A tryptophan on a helix of the target, with two phenylalanines a turn further along, gives this binding site its aromatic character. The target is a DUF4177 domain-containing protein from Prevotellaceae, and the binder is a nanobody.

Target sequence: MWGIYYKVNGKGQYKNYMDGTYTEMKKASDELIARATAKGFKMIRRAQGTGGVNLTYSDGKTRVEIVYVENERDREWLAFFDKCQAEREAKAA

Starting nanobody: QVQLVESGGGLVQPGGSLRLSCAASGFTISTAFMGWYRQAPGKQRELVARFLIGVSADYADSVKGRFTISGDNAKNTVYLQMNSLKPEDTAVYYCNARLLIGGSYFDYYEYWGQGTQVTVSS

Here is the predicted structure of the unmutated complex.
Amino acid sequence: MWGIYYKVNGKGQYKNYMDGTYTEMKKASDELIARATAKGFKMIRRAQGTGGVNLTYSDGKTRVEIVYVENERDREWLAFFDKCQAEREAKAA
Amino acid sequence: QVQLVESGGGLVQPGGSLRLSCAASGFTISTAFMGWYRQAPGKQRELVARFLIGVSADYADSVKGRFTISGDNAKNTVYLQMNSLKPEDTAVYYCNARLLIGGSYFDYYEYWGQGTQVTVSS
């Protein structure tokens, strides 16, 4: 099962855009990217690591990180990572 | 060179306690996501506990209230305090580290220790 997650300007937690099959994920990704491109966003970074693929799009003012994960373990790690980020930000404030 | 070395496993009666240690070298434990996994014969390796020291921890439902993950930054060592042990806790316990390479969650190196055997037997 695939998931697409996103985060705007590196703030807050990753939000789930969709969960589904590879085909459903591909369709949703193409639609998401088409909308971003129509609004003037361009890819400024692509990273591929053990946990999945991470794309960053920007229009010069706003950055959107888009994350693609296949396995349930890395999806659970994403949630834990977000929890830790929120707690660090709360303590630094 | 990253290295994780577990110790503290052994044979214990049900209801007993053990403390596992994971001595880390080659990185600072406060900069990594540290965890404990276990693998019983014929089963897949499963998460037991994980944390970012000083920030937050997660536990498997089966160990909540009985196990505690902690760390000592001065000794660069992670611990798993295991209380109220049950025969179902019998497994090889592995230390795990995830070191982020950049700002991205998905750019990381993952390291495993050699494992330490915990046996809970009446």

Numbering runs sequentially along each chain, without an antibody scheme. Every structure and effect here is a computed prediction, unconfirmed by experiment.

At the start, the binder's CDR1 and CDR2 loops lie against the target helix carrying that tryptophan, Trp77, along with Phe80, Phe81 and Cys84. CDR3 reaches from the helix to neighbouring strands and a glycine-rich loop. Each trial makes one mutation in the incumbent, the best design so far, and is judged against it.

## Trial 1: alanine in place of Ser104

Ser104, in CDR3, forms a hydrogen bond with the target's Asn54, and alanine removes its hydroxyl. Predicted binding is essentially unchanged, so the starting design remains the incumbent. Ala104 has no lasting contact with the target. The lost bond is probably worth little, as is common when water can satisfy the same groups.

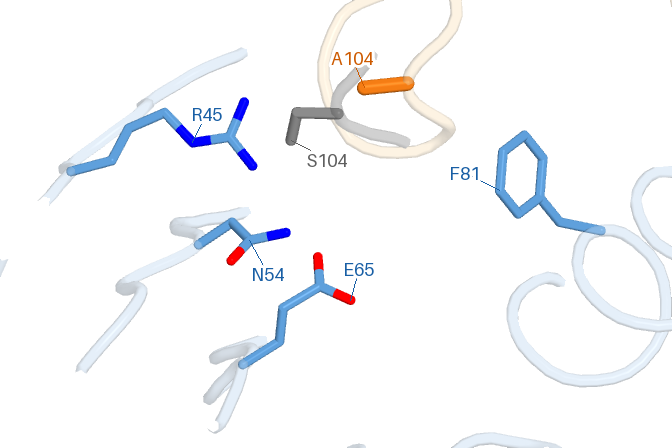
Alanine (new side chain, orange) in place of Ser104 (old side chain, gray), with target Arg45, Asn54, Glu65 and Phe81 in blue. Here and below, any dashes link polar atoms that lie close in one sampled model; only those that persist from model to model count as bonds in the text.

## Trial 2: aspartate in place of Gly54

The backbone of Gly54, in CDR2, hydrogen-bonds to the target's Lys91. With aspartate here, the predicted effect is neutral and the incumbent stays. The backbone bond persists, but the new carboxylate forms no salt bridge. A nearby opposite charge does not guarantee a pairing.

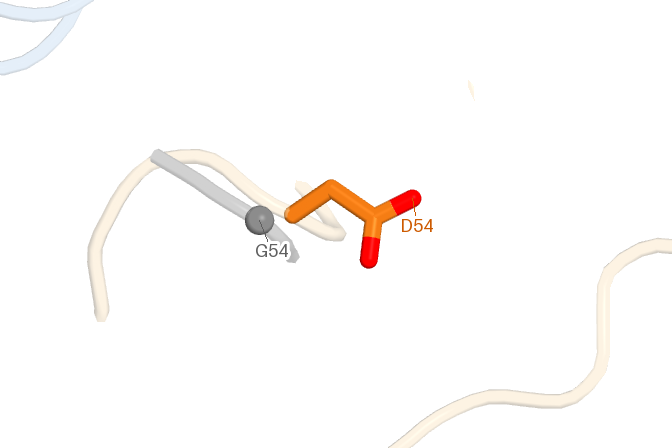
Aspartate in place of Gly54, with no target residue near enough to draw.

## Trial 3: glycine in place of Ser56

Glycine deletes the side chain of CDR2's Ser56, a hydrogen-bond partner of the target's Lys83. The variant is predicted to bind about as tightly and is set aside. Gly56 only grazes target Phe80, Cys84 and Glu87, suggesting that this serine's bond is also dispensable.

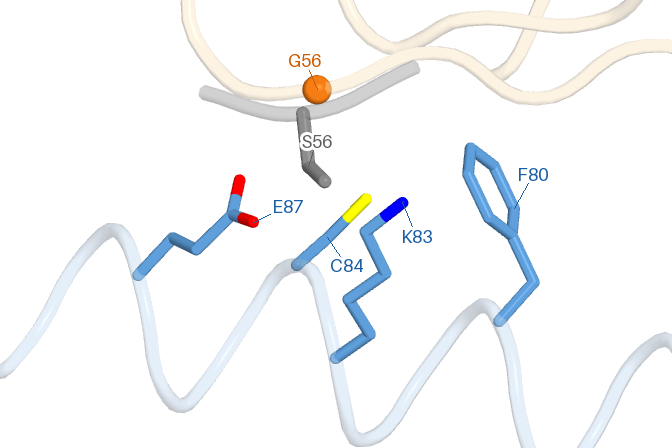
Glycine in place of Ser56, beside target Phe80, Lys83, Cys84 and Glu87.

## Trial 4: isoleucine in place of Ala57

Ala57, next along CDR2, bonds to target Lys83 through its backbone. The bulkier isoleucine is predicted neither to improve nor to impair binding, and is not kept. The hydrogen bond gives way to glancing contact with target Phe80 and Lys83, so the added hydrocarbon apparently finds no pocket to fill.

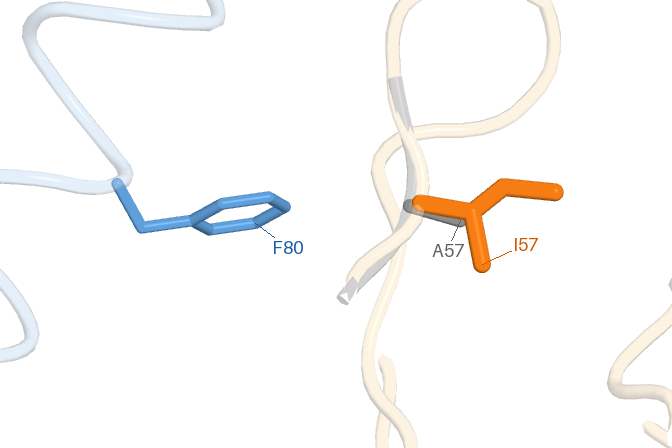
Isoleucine in place of Ala57, near target Phe80.

## Trial 5: glycine in place of Ala57

Glycine takes the methyl group from the same residue, loosening the backbone that bonds to target Lys83. Predicted binding holds level, and the incumbent stands. Gly57 only brushes that lysine, while the backbone of binder Ser56 gains a hydrogen bond to target Glu87. One polar contact may simply offset the other.

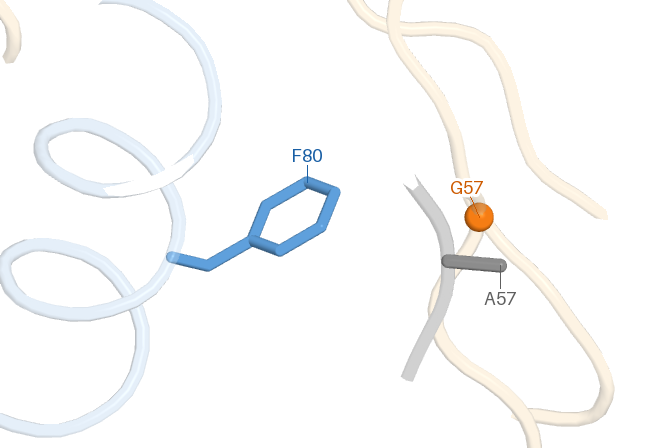
Glycine in place of Ala57, near target Phe80.

## Trial 6: asparagine in place of Ser104

Asparagine puts an amide where the hydroxyl of Ser104 meets target Asn54. The predicted effect is negligible, and serine stays. Asn104 makes only faint contact with target Ala47, while binder Phe106 gains a main-chain hydrogen bond with target Thr50. As with alanine, the link to Asn54 seems unnecessary.

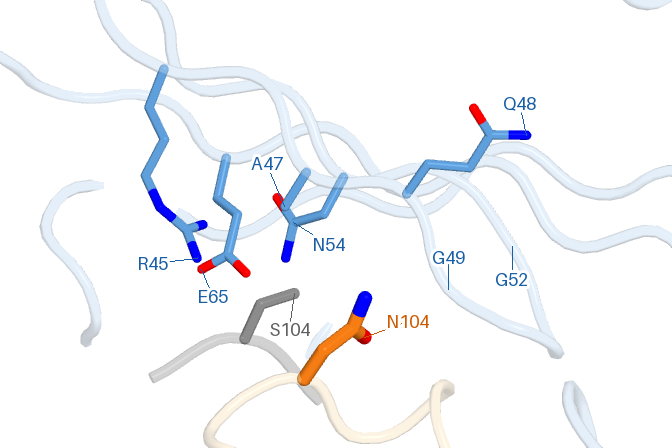
Asparagine in place of Ser104, with target residues including Arg45, Ala47, Asn54 and Glu65.

## Trial 7: serine in place of Asp107

Asp107, in CDR3, forms a salt bridge with Arg45 on a target strand, and serine removes its charge. No real change in binding is predicted, so the mutation is dropped. Ser107 skims target Ala47, Gln48 and Gly49, and Arg45 now hydrogen-bonds to the backbone of binder Gly102, which may compensate for the lost bridge.

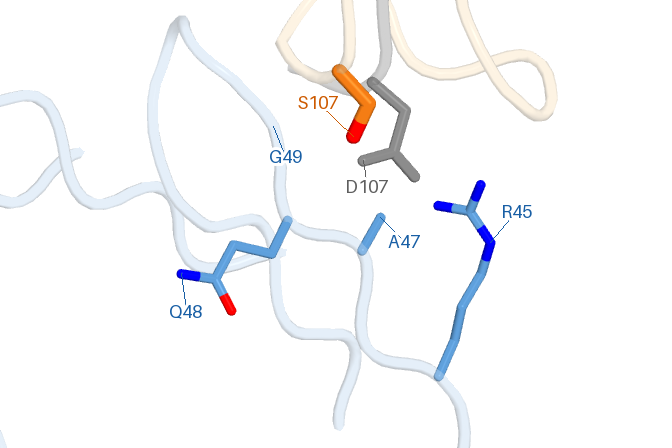
Serine in place of Asp107, with target Arg45, Ala47, Gln48 and Gly49.

## Trial 8: alanine in place of Leu100

Leu100, in CDR3, rests against the target's Phe81. Trimming it to alanine leaves predicted binding much the same, and the incumbent is retained. Ala100 makes no consistent target contact. The loss may be cheap because binder Phe33 and Tyr105 also cover Phe81 in the starting design.

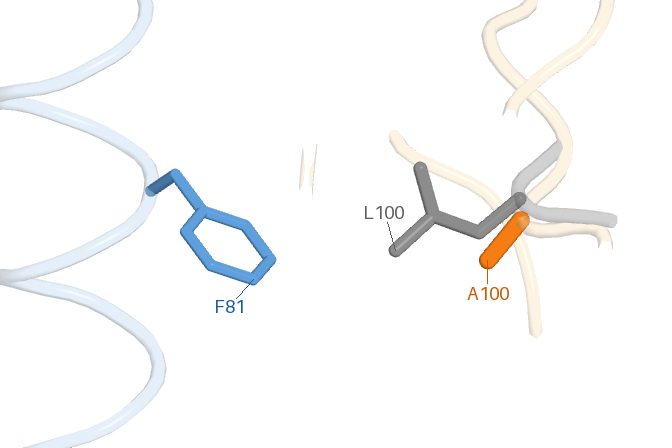
Alanine in place of Leu100, beside target Phe81.

## Trial 9: leucine in place of Phe106

The ring of CDR3's Phe106 lies against target Gly51, Gly52, Val67, Val69 and Leu78. Leucine, smaller but still hydrophobic, has a neutral predicted effect and is not carried forward. It keeps contact with Gly51 and Val67 and adds a main-chain hydrogen bond with Gly51. The ring's broader contact therefore seems to offer no net advantage.

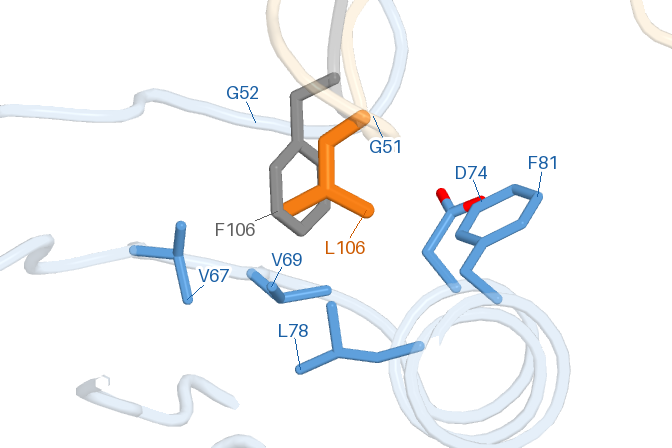
Leucine in place of Phe106, with target residues including Gly51, Gly52, Val67, Val69 and Leu78.

## Trial 10: alanine in place of Phe106

Alanine cuts the same side chain, which spans the target's loop glycines, Val67, Val69 and Leu78, down to a methyl group. This variant is predicted to bind more tightly and becomes the incumbent. Ala106 touches only target Gly52, and binder Arg50 gains a hydrogen bond to the backbone of target Glu76. A plausible reading is that phenylalanine and leucine are both bulky enough to hinder how the nanobody settles, whereas alanine leaves room.

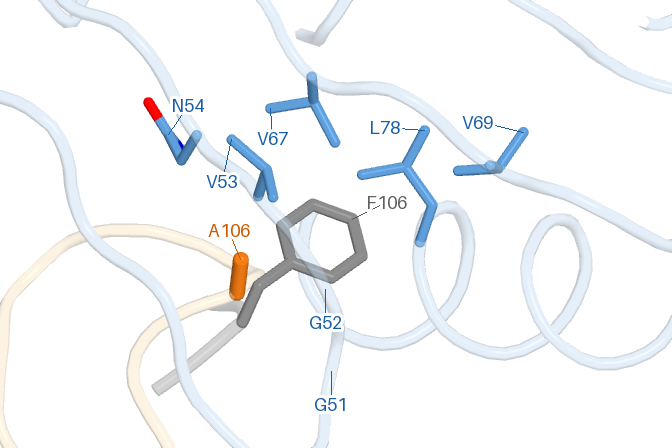
Alanine in place of Phe106, with target residues including Gly51, Gly52, Val67, Val69 and Leu78.

## Trial 11: isoleucine in place of Tyr105

In the new incumbent, CDR3's Tyr105 contacts target Val67, Trp77, Leu78 and Phe81 and hydrogen-bonds to the backbone of Asp74. Isoleucine is predicted to impair binding and is rejected.

Ile105 retains the contacts with Trp77, Leu78 and Phe81 but loses the rest, and binder Arg50 loses its bond to target Glu76. New hydrogen bonds join binder Ala106 to target Gly52 and binder Tyr108 to target Asp74, and binder Glu110 pairs with target Arg73. These gains evidently fall short, perhaps because a branched, wholly nonpolar residue suits this part of the loop poorly.

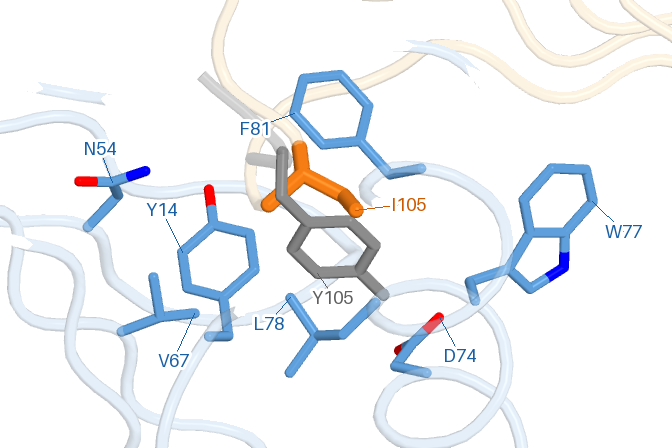
Isoleucine in place of Tyr105, with target residues including Val67, Asp74, Trp77, Leu78 and Phe81.

## Trial 12: valine in place of Gly54

Valine adds a branched side chain to the CDR2 glycine whose backbone bonds to target Lys91. The predicted effect is strongly negative, so glycine stays. The variant cannot be placed reliably on the target, leaving no contacts to interpret. Since aspartate is tolerated, the trouble may be valine's branching next to the backbone, which disfavours turn conformations open to glycine and aspartate.

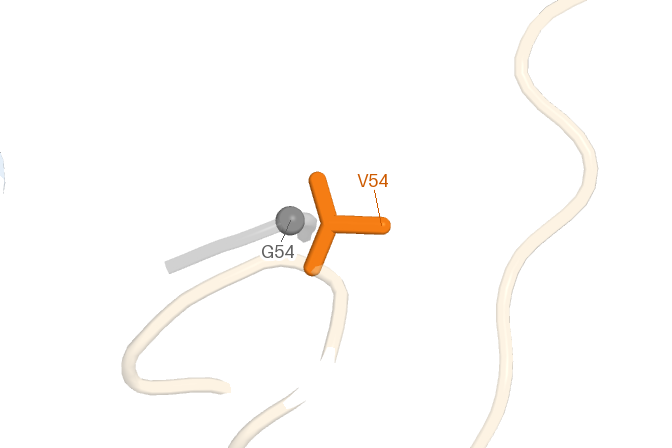
Valine in place of Gly54, overlaid on the incumbent's pose, with no target residue near enough to draw.

## Trial 13: phenylalanine in place of Arg50

Arg50, in CDR2, lies along target Trp77 and Phe80 and hydrogen-bonds to the backbone of Glu76. With phenylalanine, the nanobody is predicted to bind far more tightly, and the mutation joins Ala106 in the incumbent.

Phe50 sits against the same target residues without the hydrogen bond. Nearby, binder framework residue Leu47 meets Glu76, and binder Ser56 touches Phe80 and bonds to target Glu87. The likely reason is that a neutral ring complements this aromatic patch while avoiding the cost of stripping water from a charged arginine.

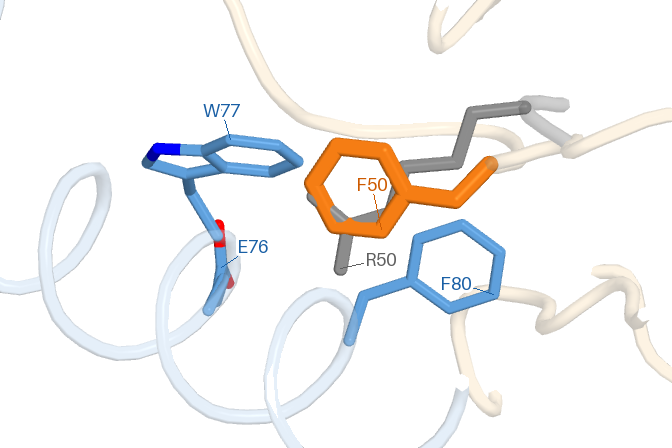
Phenylalanine in place of Arg50, with target Glu76, Trp77 and Phe80.

## Trial 14: asparagine in place of Phe33

Phe33, in CDR1, nestles among target Trp77, Phe80, Phe81 and Cys84. Asparagine is predicted to impair binding severely, and the incumbent is unchanged. No dependable model of the complex emerges. Presumably a short polar amide cannot cover the hydrophobic face of the helix as the ring does.

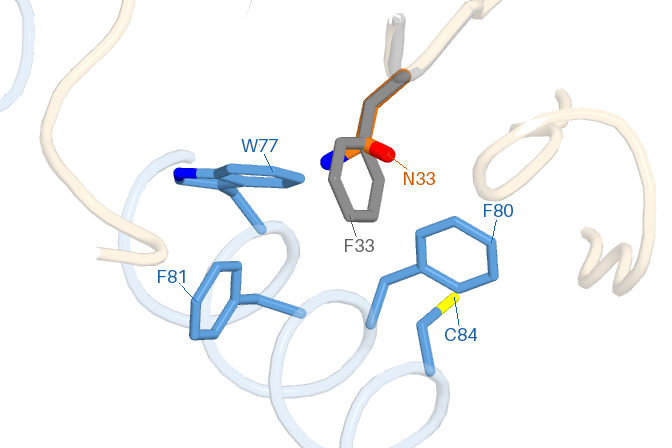
Asparagine in place of Phe33, overlaid on the incumbent's pose, with target Trp77, Phe80, Phe81 and Cys84.

## Trial 15: asparagine in place of Tyr105

By now Tyr105 contacts target Tyr14, Val67, Val69, Trp77, Leu78 and Phe81, and its backbone hydrogen-bonds to Tyr14 and Trp77. For asparagine the predicted effect is positive, and this variant takes over as incumbent.

Asn105 lies against target Glu65, which loses a hydrogen bond to binder Ser104. Binder Leu100 gains contact with Trp77, and the backbone bonds to Tyr14 and Trp77 now come from binder Ala106. CDR3 appears to rearrange. A small polar residue may let position 105 leave the hydrophobic patch, whereas isoleucine stays there as a poorer substitute for tyrosine. Those two mutations are tested in different incumbents, however, so the comparison is tentative.

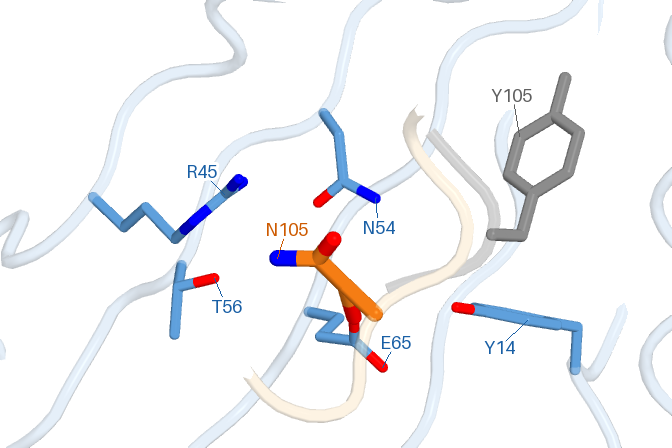
Asparagine in place of Tyr105, with the earlier binder overlaid on the variant's pose, near target Tyr14, Arg45, Asn54, Thr56 and Glu65.

## Trial 16: alanine in place of Leu52

Leu52, in CDR2, leans on the target's Cys84. Shortening it to alanine gives a variant predicted to bind far more weakly, so leucine is kept. The variant's placement is too uncertain to supply contacts. Leucine may seal the edge of the hydrophobic patch or support the shape of CDR2.

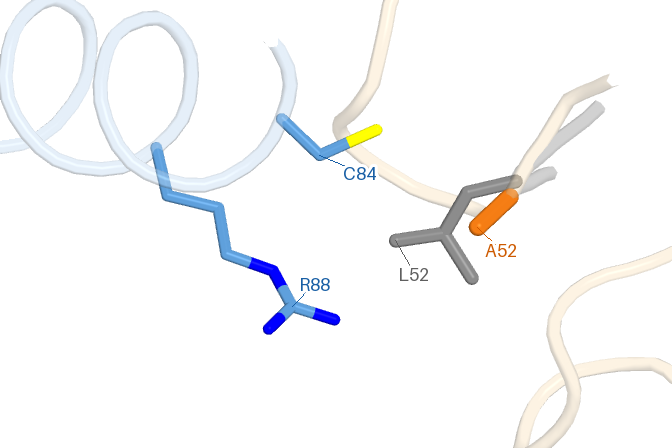
Alanine in place of Leu52, overlaid on the incumbent's pose, with target Cys84 and Arg88.

## Trial 17: phenylalanine in place of Val55

Val55, also in CDR2, fits against target Cys84 and Arg88. The predicted effect of phenylalanine is sharply negative, and the incumbent holds. The ring touches target Glu87, Arg88 and Lys91 but not Cys84, while binder Ser56 gains a backbone bond to Glu87 and loses contact with Phe80. Probably too large for valine's niche, the ring ends up among charged residues and disturbs the seating of CDR2.

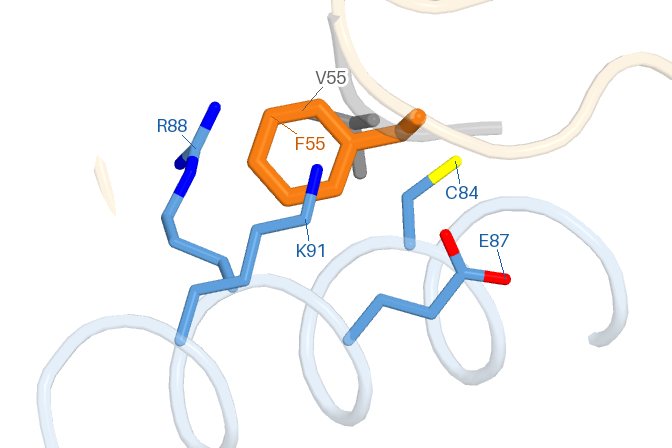
Phenylalanine in place of Val55, with target Cys84, Glu87, Arg88 and Lys91.

## What this target wants from a binder

The best design is the incumbent from trial 15, with phenylalanine in place of Arg50, asparagine in place of Tyr105 and alanine in place of Phe106. It is predicted to bind far more tightly than the start, and its interface is modelled with confidence.

Final nanobody: QVQLVESGGGLVQPGGSLRLSCAASGFTISTAFMGWYRQAPGKQRELVAFFLIGVSADYADSVKGRFTISGDNAKNTVYLQMNSLKPEDTAVYYCNARLLIGGSNADYYEYWGQGTQVTVSS

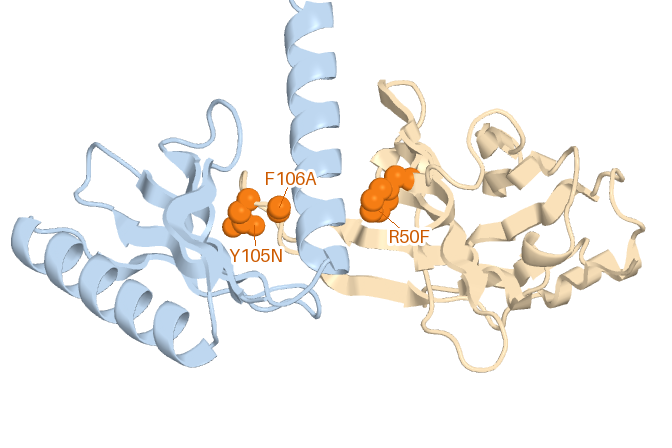
The whole final complex, with the target pale blue, the binder pale orange and the side chains that differ from the start as orange spheres.

Above all, the predictions favor hydrophobic cover for the target helix at Trp77, Phe80, Phe81 and Cys84. On the binder, that means aromatic rings at 33 and 50, leucine's bulk at 52 and a compact valine at 55. Position 54 accepts glycine or aspartate, whose backbone reaches target Lys91.

In CDR3, the predictions favor less bulk: a small polar residue at 105 and alanine at 106. In that arrangement, binder Leu100 and Tyr108 touch target Trp77, and the main chain of Tyr108 bonds with target Thr50 and Gly51. The mutations tried at binder positions 56, 57, 100, 104 and 107 make little predicted difference, although all are tested only in the starting design.

The choices to avoid, by these predictions, are a small polar residue at 33, arginine at 50, a truncated side chain at 52, valine at 54, a large ring at 55 and isoleucine at 105.